# Mutating a Nanobody Against a DUF2383 Domain Protein

The target is a DUF2383 domain-containing protein from Methanosarcina.

Target sequence: MTEDMDRIALEGQIKNIQTLIELDEEDIKGYTEDLATQNITEGPHYDETMEIIREKKIHLGELYKKLEILKDETLSSKERILRSLRVC

Starting binder, a nanobody numbered sequentially along the chain rather than by an antibody scheme: QVQLQESGGGLVQAGGSLRLSCVASGRPISRMIVVWFRQAPGKERKFVAAIFLDMIDYAESVKGRFTISRDNAKNTVHLQMNSLKPEDTAVYYCHSERRYYQLEYWGKGTQVTVSS

Folding the sequences together gives this model.
Amino acid sequence: MTEDMDRIALEGQIKNIQTLIELDEEDIKGYTEDLATQNITEGPHYDETMEIIREKKIHLGELYKKLEILKDETLSSKERILRSLRVC
Amino acid sequence: QVQLQESGGGLVQAGGSLRLSCVASGRPISRMIVVWFRQAPGKERKFVAAIFLDMIDYAESVKGRFTISRDNAKNTVHLQMNSLKPEDTAVYYCHSERRYYQLEYWGKGTQVTVSS
């Protein structure tokens, strides 16, 4: 893959990760607002919803790690892509 | 709707080989990022290998022993695992992130057990 094609693939991957971040942030906001508008502060429904939020925050942390690697100007476009794929 | 299904796991003696397959449906595999991860009991999930376009990468612990490849006609990614060691014992998962409006996709996993 040429350097220009590597850069295009990198830009696409950055956009993909940013979209996934936006989706997780929107989900977390929605679950948080659902609890607040229904005044739910405890119980099985609260516990289940908070577990979903926790899992999404963990995933969001992984996405921010990927984005940090993808934006690391000390790495080539190819290396940014490959290293970001290693994040679990 | 994209689905991934792993196969090819099993029990094998140390030094043996296995070939894992990850079959995609709903989208051409050639347009997908495909990553193999593995998870041993009680351990965190670890990166094994990735393929995206003409880019291929391996974890250092498997480099030279494992080969990732793509068969576009069968919509499948393979992981050829040679010279297997007991420390390769794990559930192996294939994973993909789509390029647009993506949900991440995970397979259900396939067990690989390497006996000494």

Structures and binding outcomes alike are computed here: a structure prediction model's view of each interface, not an assay, decides how a mutant is labeled.

## 1. I33V + L53V

The I33V + L53V substitution is predicted to be neutral with respect to affinity for the target, compared with the starting design, which serves as the first running best. Binder residue I33, in CDR1, packs against target L85, and V33 does the same. Binder L53, in CDR2, packs against target M1, and so does V53. Nearby, binder M55 picks up a contact with target D6. Valine is a little shorter than isoleucine or leucine but still hydrophobic, which probably explains why both contacts survive. The running best stays as it is.

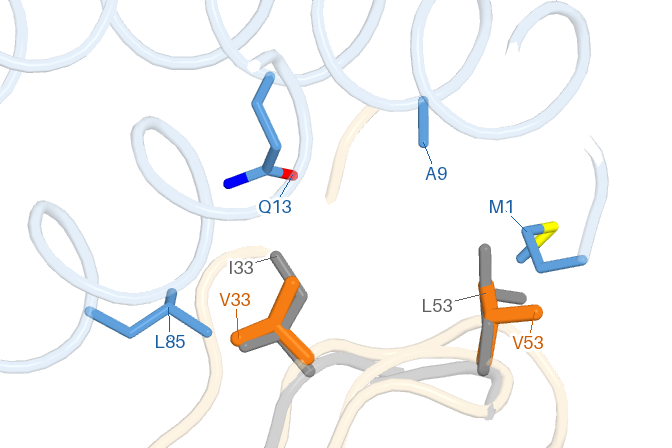
Close-up of I33V + L53V, old side chains in gray, new ones in orange, and target residues M1, A9, Q13 and L85 in blue. Throughout, dashed lines are the polar contacts of just the one model drawn; the text goes by what most predictions agree on, which may be fewer bonds.

## 2. Y100N

The modeled complex suggests that Y100N, versus the running best, does not change binding to the target. Y100 sits in CDR3 of the binder, yet its side chain has no lasting contact with the target, and N100 has none either. Swapping a large aromatic residue for a small polar one looks drastic on paper, but with no contact to lose, a flat result is plausible. The mutation is not carried forward.

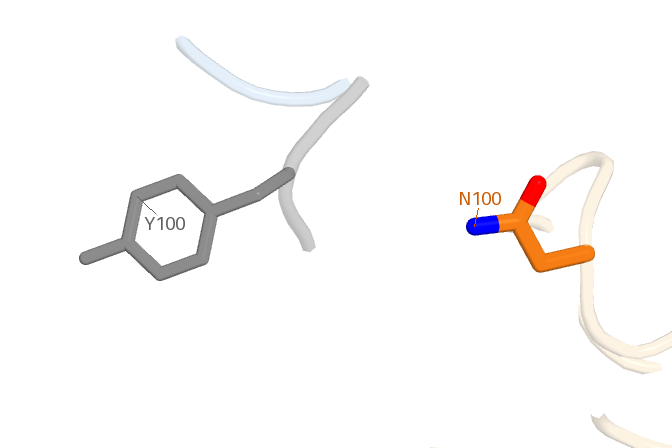
Close-up of Y100N, with the old binder laid onto the new pose and no target residue close enough to be drawn.

## 3. F52E + M55V + Y101S

With F52E + M55V + Y101S applied, binding to the target is presumably much reduced. In the running best, two CDR2 residues do the work here: F52 packs against target A9, and M55 lies against M1, K78, I81 and L82. Y101, in CDR3, has no steady partner. The model finds no reliable placement for this mutant, so its new contacts cannot be read. M55V shortens a side chain that sits on a largely hydrophobic patch, which may contribute, but the three mutations arrive together and none can be blamed alone. The running best is kept.

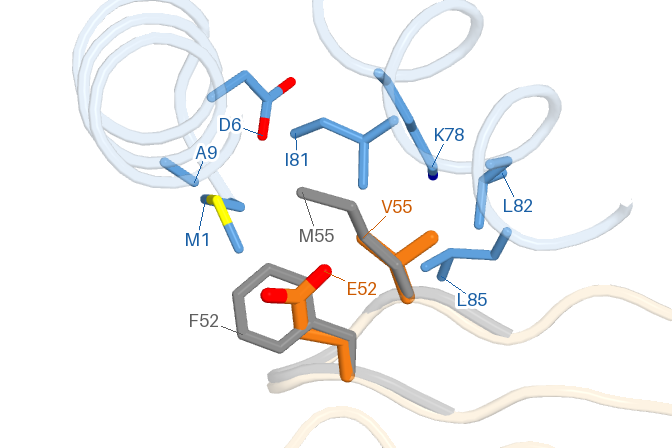
Close-up of F52E and M55V, with the variant laid onto the earlier design's pose and target residues M1, D6, A9, K78, I81, L82 and L85 shown.

## 4. D57N + Y58R + R99Y

The predicted binding outcome for D57N + Y58R + R99Y, with the running best as the point of comparison, is a large loss. Binder D57, in CDR2, forms a salt bridge with target R86 and packs against L82. Its neighbor Y58 hydrogen-bonds to R86 through its own backbone. R99, in CDR3, only grazes I8, A9, G12 and N16. The mutant's pose is too uncertain to show what replaces these contacts. Asparagine has no charge to pair with R86, so D57N is a likely contributor, though this trio cannot prove it. The design reverts to the running best.

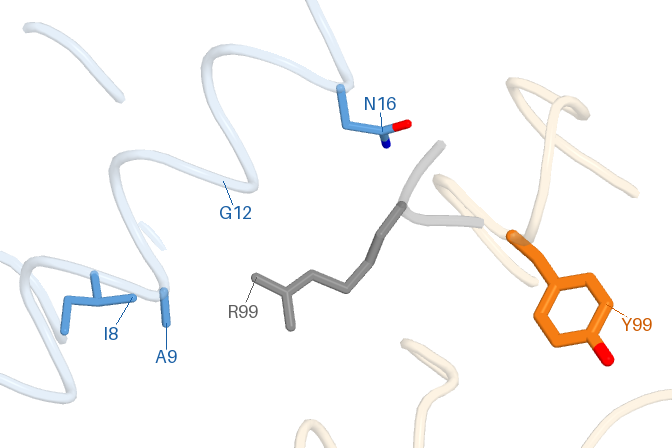
Close-up of R99Y, with the variant laid onto the earlier design's pose and target residues I8, A9, G12 and N16 shown.

## 5. Y101S

The interaction between the target and the Y101S variant is predicted to be unaffected. This is one of the mutations from the third mutant, now on its own. Y101 makes no steady contact from CDR3, while S101 comes just close enough to brush target N16. Trading a bulky aromatic ring for a small polar side chain costs no contact here, which fits the flat result. It also suggests that Y101S alone does not account for the third mutant's loss. The running best is unchanged.

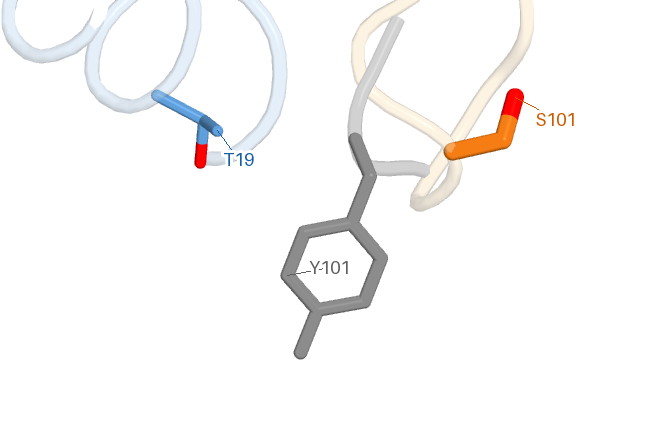
Close-up of Y101S, with target residue T19 shown.

## 6. I33W + D57E

It would seem, from the prediction, that I33W + D57E leaves affinity for the target far lower. I33 packs against target L85 from CDR1, and D57 holds R86 by a salt bridge while also touching L82. No trustworthy pose emerges for the mutant, so the fate of either contact is unknown. Glutamate keeps the negative charge of aspartate, whereas tryptophan is much larger than isoleucine; that bulk may not fit against L85. With both mutations present, the inference stays tentative. Neither is kept.

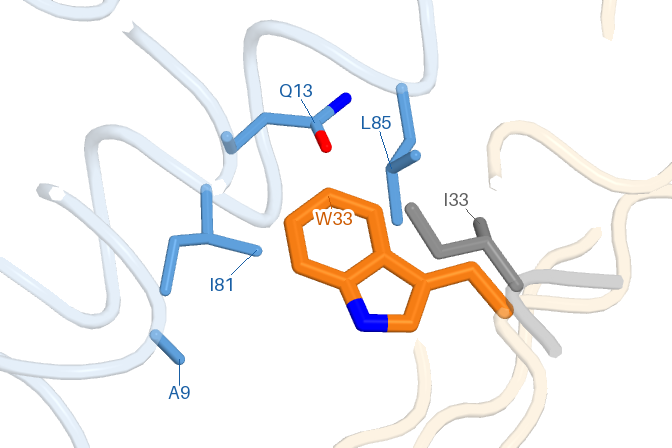
Close-up of I33W, with target residues A9, Q13, I81 and L85 shown.

## 7. D54N + D57E + L103F

The D54N + D57E + L103F substitution is predicted to reduce affinity for the target. D54, in CDR2, packs against target M1 and hydrogen-bonds to that residue's backbone. D57 pairs with R86 and packs on L82, while L103, in CDR3, lightly touches L20. The model is not sure enough of the mutant's pose to say which contacts remain. Glutamate preserves the charge at position 57 but is one carbon longer, and that extra length may disturb the pairing with R86. The other two changes could matter as much. The running best stands.

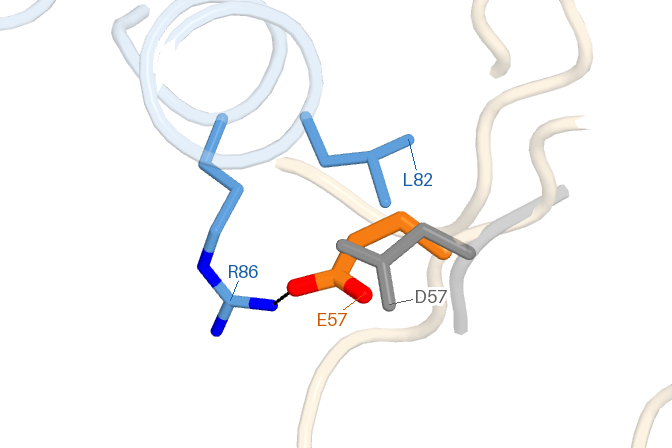
Close-up of D57E, with target residues L82 and R86 shown.

## 8. P28T + E97A + Q102R

The modeled complex suggests that P28T + E97A + Q102R, versus the running best, loosens binding to the target. P28, in CDR1, has no steady target contact. In CDR3, E97 hydrogen-bonds to target Q13 and forms a salt bridge with K66, and Q102 skims N16, L20 and L23. The mutant's own contacts cannot be read with confidence. Alanine gives up the charge that pairs with K66 and offers only a tiny side chain in return, so E97A may be part of the problem. The trio does not isolate it, and none of the three is carried forward.

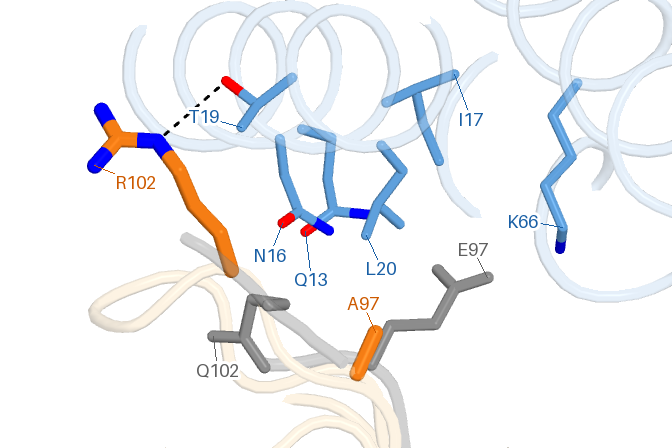
Close-up of E97A and Q102R, with target residues Q13, N16, I17, T19, L20 and K66 shown.

## 9. E97I

With E97I applied, binding to the target is presumably maintained. The hydrogen bond to target Q13 and the salt bridge to K66 both disappear. In their place, I97 lightly touches N16, I17 and L20, while binder I33 now packs against Q13 and binder E104 against L20. A plausible reading is that new hydrophobic contact offsets the lost polar ones. The glutamate is therefore replaceable, at least by a sizeable hydrophobic residue. The running best still keeps E97.

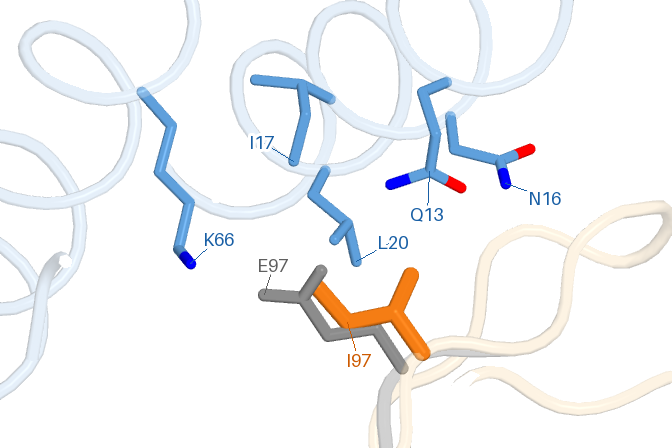
Close-up of E97I, with target residues Q13, N16, I17, L20 and K66 shown.

## 10. Y100N + Y101S + Q102G

The predicted binding outcome for Y100N + Y101S + Q102G, with the running best as the point of comparison, is a gain. This stretch of CDR3 starts with two tyrosines that lack steady contacts and a glutamine that skims target N16, L20 and L23. In the mutant, N100 brushes N16, S101 brushes N16, T19 and L23, and G102 hydrogen-bonds to N16 through its backbone. Smaller side chains may let the loop approach N16 more closely. Y100N and Y101S are each neutral alone, so the gain comes from Q102G or from the combination; the data do not say which. All three mutations enter the running best.

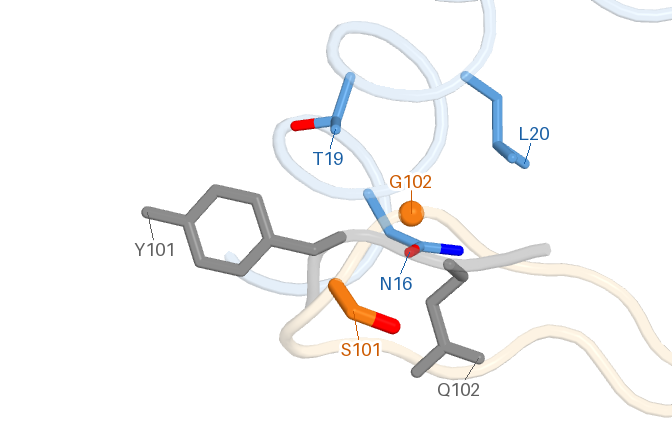
Close-up of Y101S and Q102G, with target residues N16, T19 and L20 shown.

## 11. F52E + L53R

The interaction between the target and the F52E + L53R variant is predicted to suffer badly. In the new running best, binder F52 packs against target A9 and I81, and L53 only grazes A9. The mutant has no dependable pose, so nothing can be said about where E52 and R53 go. Arginine puts a long, charged side chain where a hydrophobic one sat near A9, which may be unfavorable. F52E has now appeared twice, each time with company, so its own effect remains unknown. The running best is retained.

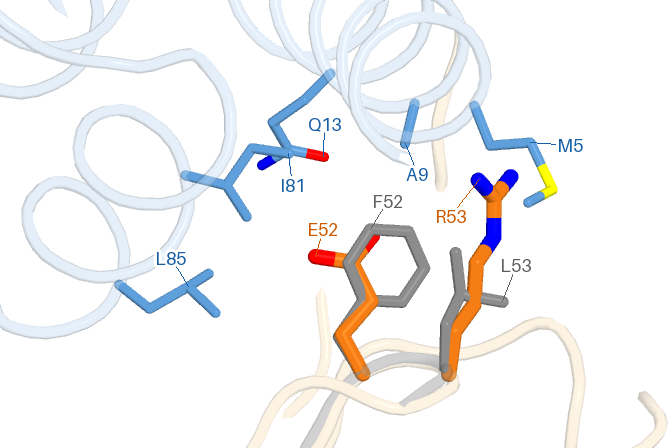
Close-up of F52E and L53R, with the variant laid onto the earlier design's pose and target residues M5, A9, Q13, I81 and L85 shown.

## 12. M55V

It would seem, from the prediction, that M55V leaves affinity for the target lower. Here the mutation stands alone, so the loss belongs to it. M55 packs against target K78, I81 and L82; V55 keeps K78 and L82 but loses I81. The effect spreads, too: binder F47 and A50 no longer pack against L85. Valine is shorter than methionine and probably covers less of this hydrophobic surface. The methionine stays in the running best.

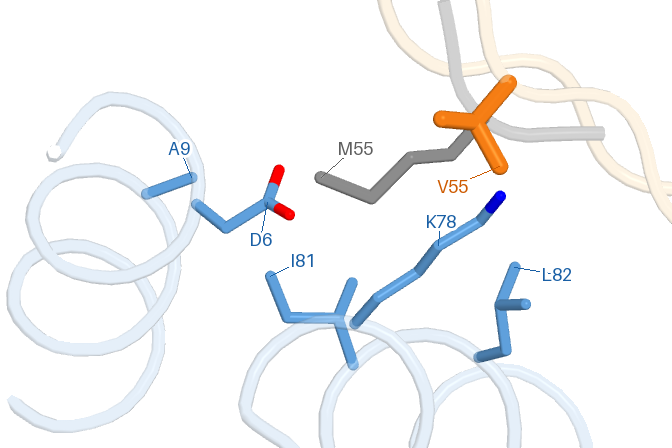
Close-up of M55V, with target residues D6, A9, K78, I81 and L82 shown.

## 13. I33Y + E97T + S101I

The I33Y + E97T + S101I substitution is predicted to reduce affinity for the target severely. Before the change, I33 packs against target L85, E97 bonds with Q13 and K66, and S101 lightly touches N16, T19 and L23. Afterward, the pose is too poorly defined to list contacts. Tyrosine is larger and more polar than isoleucine, so it may suit the spot against L85 poorly. The three mutations cannot be separated, however, and the running best is unchanged.

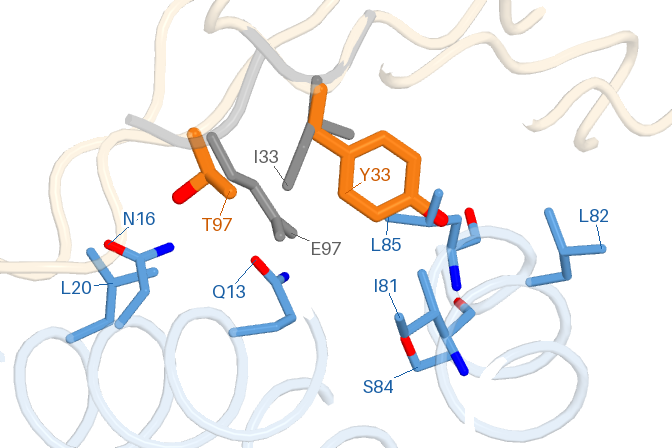
Close-up of I33Y and E97T, with the variant laid onto the earlier design's pose and target residues Q13, N16, L20, I81, L82, S84 and L85 shown.

## 14. D57S + R99Q + G102P

The modeled complex suggests that D57S + R99Q + G102P, versus the running best, greatly loosens binding to the target. D57 holds target R86 by a salt bridge, R99 lightly touches A9, Q13 and N16, and the backbone of G102 hydrogen-bonds to N16. What becomes of these contacts is unclear, because the mutant's placement is unreliable. Serine carries no charge, so it cannot replace the salt bridge to R86, and that probably hurts. How much R99Q and G102P add is unknown. All three are dropped.

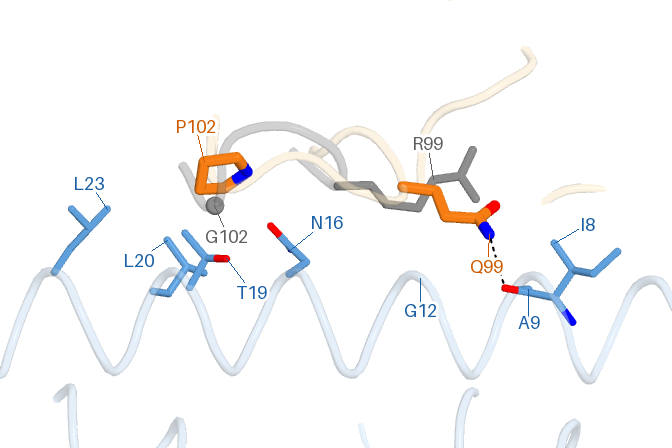
Close-up of R99Q and G102P, with target residues I8, A9, G12, N16, T19, L20 and L23 shown.

## 15. L103M

With L103M applied, binding to the target is presumably maintained. L103, near the end of CDR3, makes light contact with target N16 and L20, and M103 touches the same two residues just as lightly. Leucine and methionine are both hydrophobic and similar in size, so the exchange is a mild one. The running best keeps its leucine.

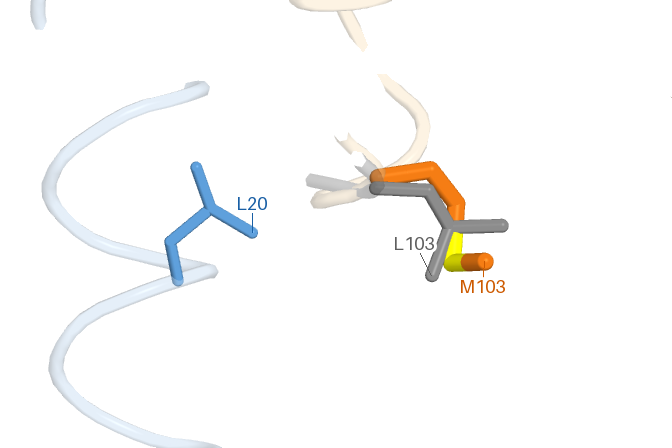
Close-up of L103M, with target residue L20 shown.

## 16. R99S + G102N + L103N

The predicted binding outcome for R99S + G102N + L103N, with the running best as the point of comparison, is a wash. The contacts nevertheless shift. S99 touches N16 and L20 rather than A9, Q13 and N16. N102 trades the backbone hydrogen bond to N16 for slight contact with target D27 and K56, and N103 has no steady contact at all. The contact list does not explain why these losses cost nothing overall. The mutant does not replace the running best.

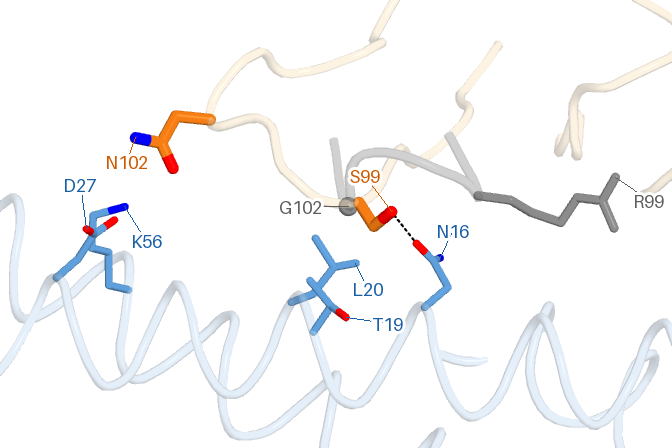
Close-up of R99S and G102N, with the old binder laid onto the new pose and target residues N16, T19, L20, D27 and K56 shown.

## 17. V34F + R98Q

The interaction between the target and the V34F + R98Q variant is predicted to benefit. V34, in CDR1, has no steady target contact, and neither does F34. R98, in CDR3, brushes target N16, and Q98 does the same. The contacts therefore do not explain the improvement, and the pair does not show which mutation matters. Both are carried forward into the running best.

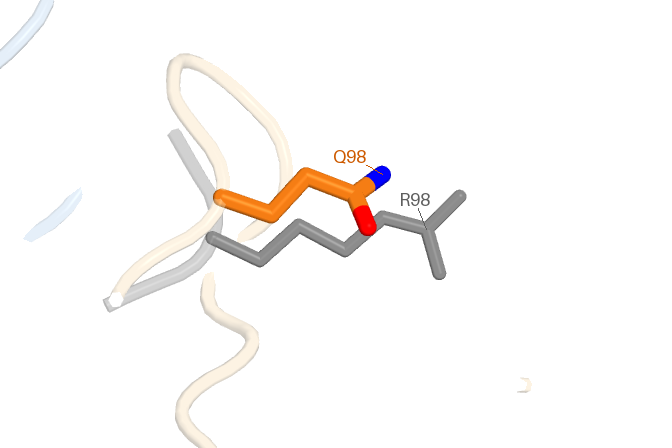
Close-up of R98Q, with no target residue close enough to be drawn.

## 18. F52D

It would seem, from the prediction, that F52D leaves affinity for the target higher. F52 packs against target A9 and I81, while D52 merely grazes I81. The compensation appears in CDR3: R99 now packs against A9 and hydrogen-bonds to its backbone, and the backbone of Q98 hydrogen-bonds to N16. Aspartate is much smaller than phenylalanine, which may leave room for R99 at A9. A side chain can thus make contact and still not be the best choice for its position. F52D joins the running best.

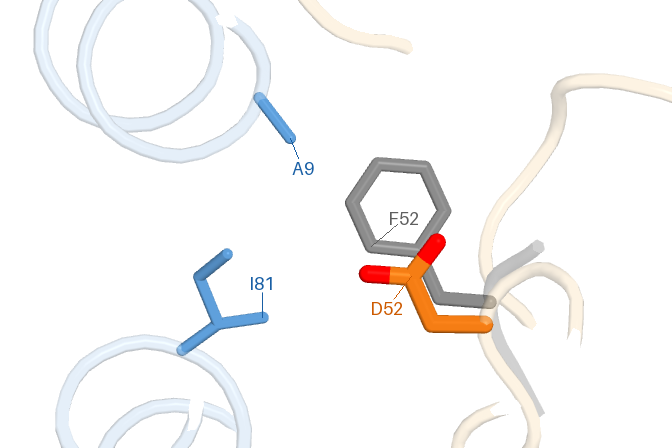
Close-up of F52D, with target residues A9 and I81 shown.

## 19. Y58L

The Y58L substitution is predicted to be neutral with respect to affinity for the target. Y58 hydrogen-bonds to target R86 through its backbone, and L58 keeps that bond. Because the backbone makes the contact, the side chain can probably change from aromatic to aliphatic at little cost. The running best keeps Y58.

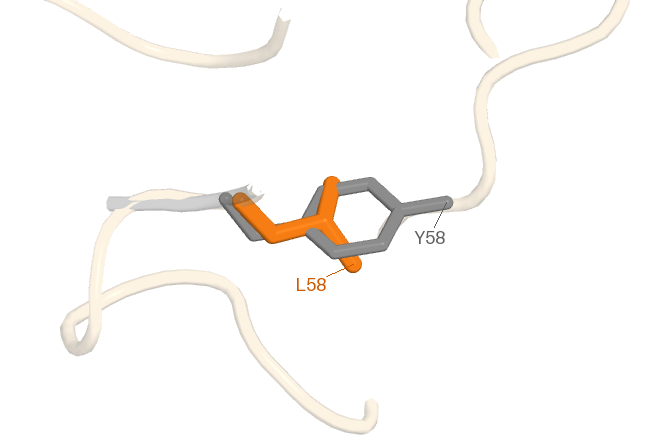
Close-up of Y58L, with no target residue close enough to be drawn.

## The overall best

The best design is the F52D mutant of trial 18, which also carries V34F, R98Q, Y100N, Y101S and Q102G. It is predicted to bind far better than the starting design, and its modeled interface is confident.

Final binder sequence: QVQLQESGGGLVQAGGSLRLSCVASGRPISRMIFVWFRQAPGKERKFVAAIDLDMIDYAESVKGRFTISRDNAKNTVHLQMNSLKPEDTAVYYCHSEQRNSGLEYWGKGTQVTVSS

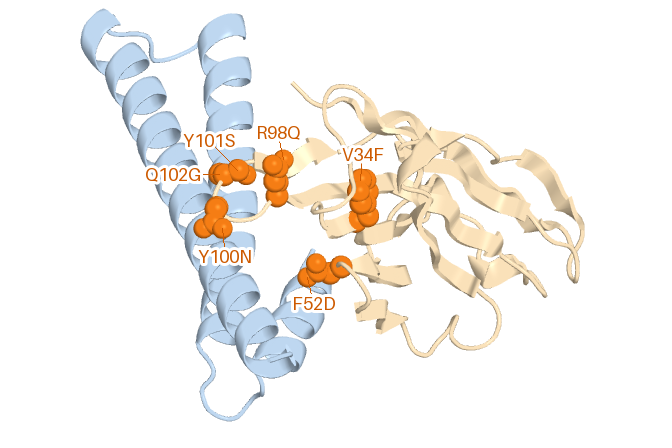
The whole final complex, with the target in pale blue, the binder in pale orange, and the side chains that differ from the start as orange spheres.

## What this target wants from a binder

The predictions favor a hydrophobic core around target L85. Binder I33, V35, F47 and A50 all pack there, while F37 reaches V87 and C88. At position 33, a modest aliphatic side chain is the safe choice: valine is tolerated, whereas tryptophan and tyrosine appear only in mutants that lose badly, always with other changes. At position 55, methionine is favored over valine, on the evidence of a single mutation.

Beside this core, position 57 calls for an acid facing target R86. Aspartate is the favored form; asparagine, serine and even glutamate occur only in losing combinations, so the case is suggestive, not proven. Position 58 contributes through its backbone, and leucine is tolerated there.

In CDR3, the predictions favor small residues at 100 to 102, with several hydrogen bonds gathering on target N16, and arginine at 99 reaching A9. Serine at 99 is tolerated in one combination, so that arginine is helpful rather than clearly essential. E97 pairs with Q13 and K66, but isoleucine can stand in for it. Position 103 accepts methionine.

At position 52, aspartate is favored over phenylalanine, while glutamate remains untested alone. The things to avoid are a shortened side chain at 55, and, more tentatively, large aromatics at 33, loss of the acid at 57 and arginine at 53.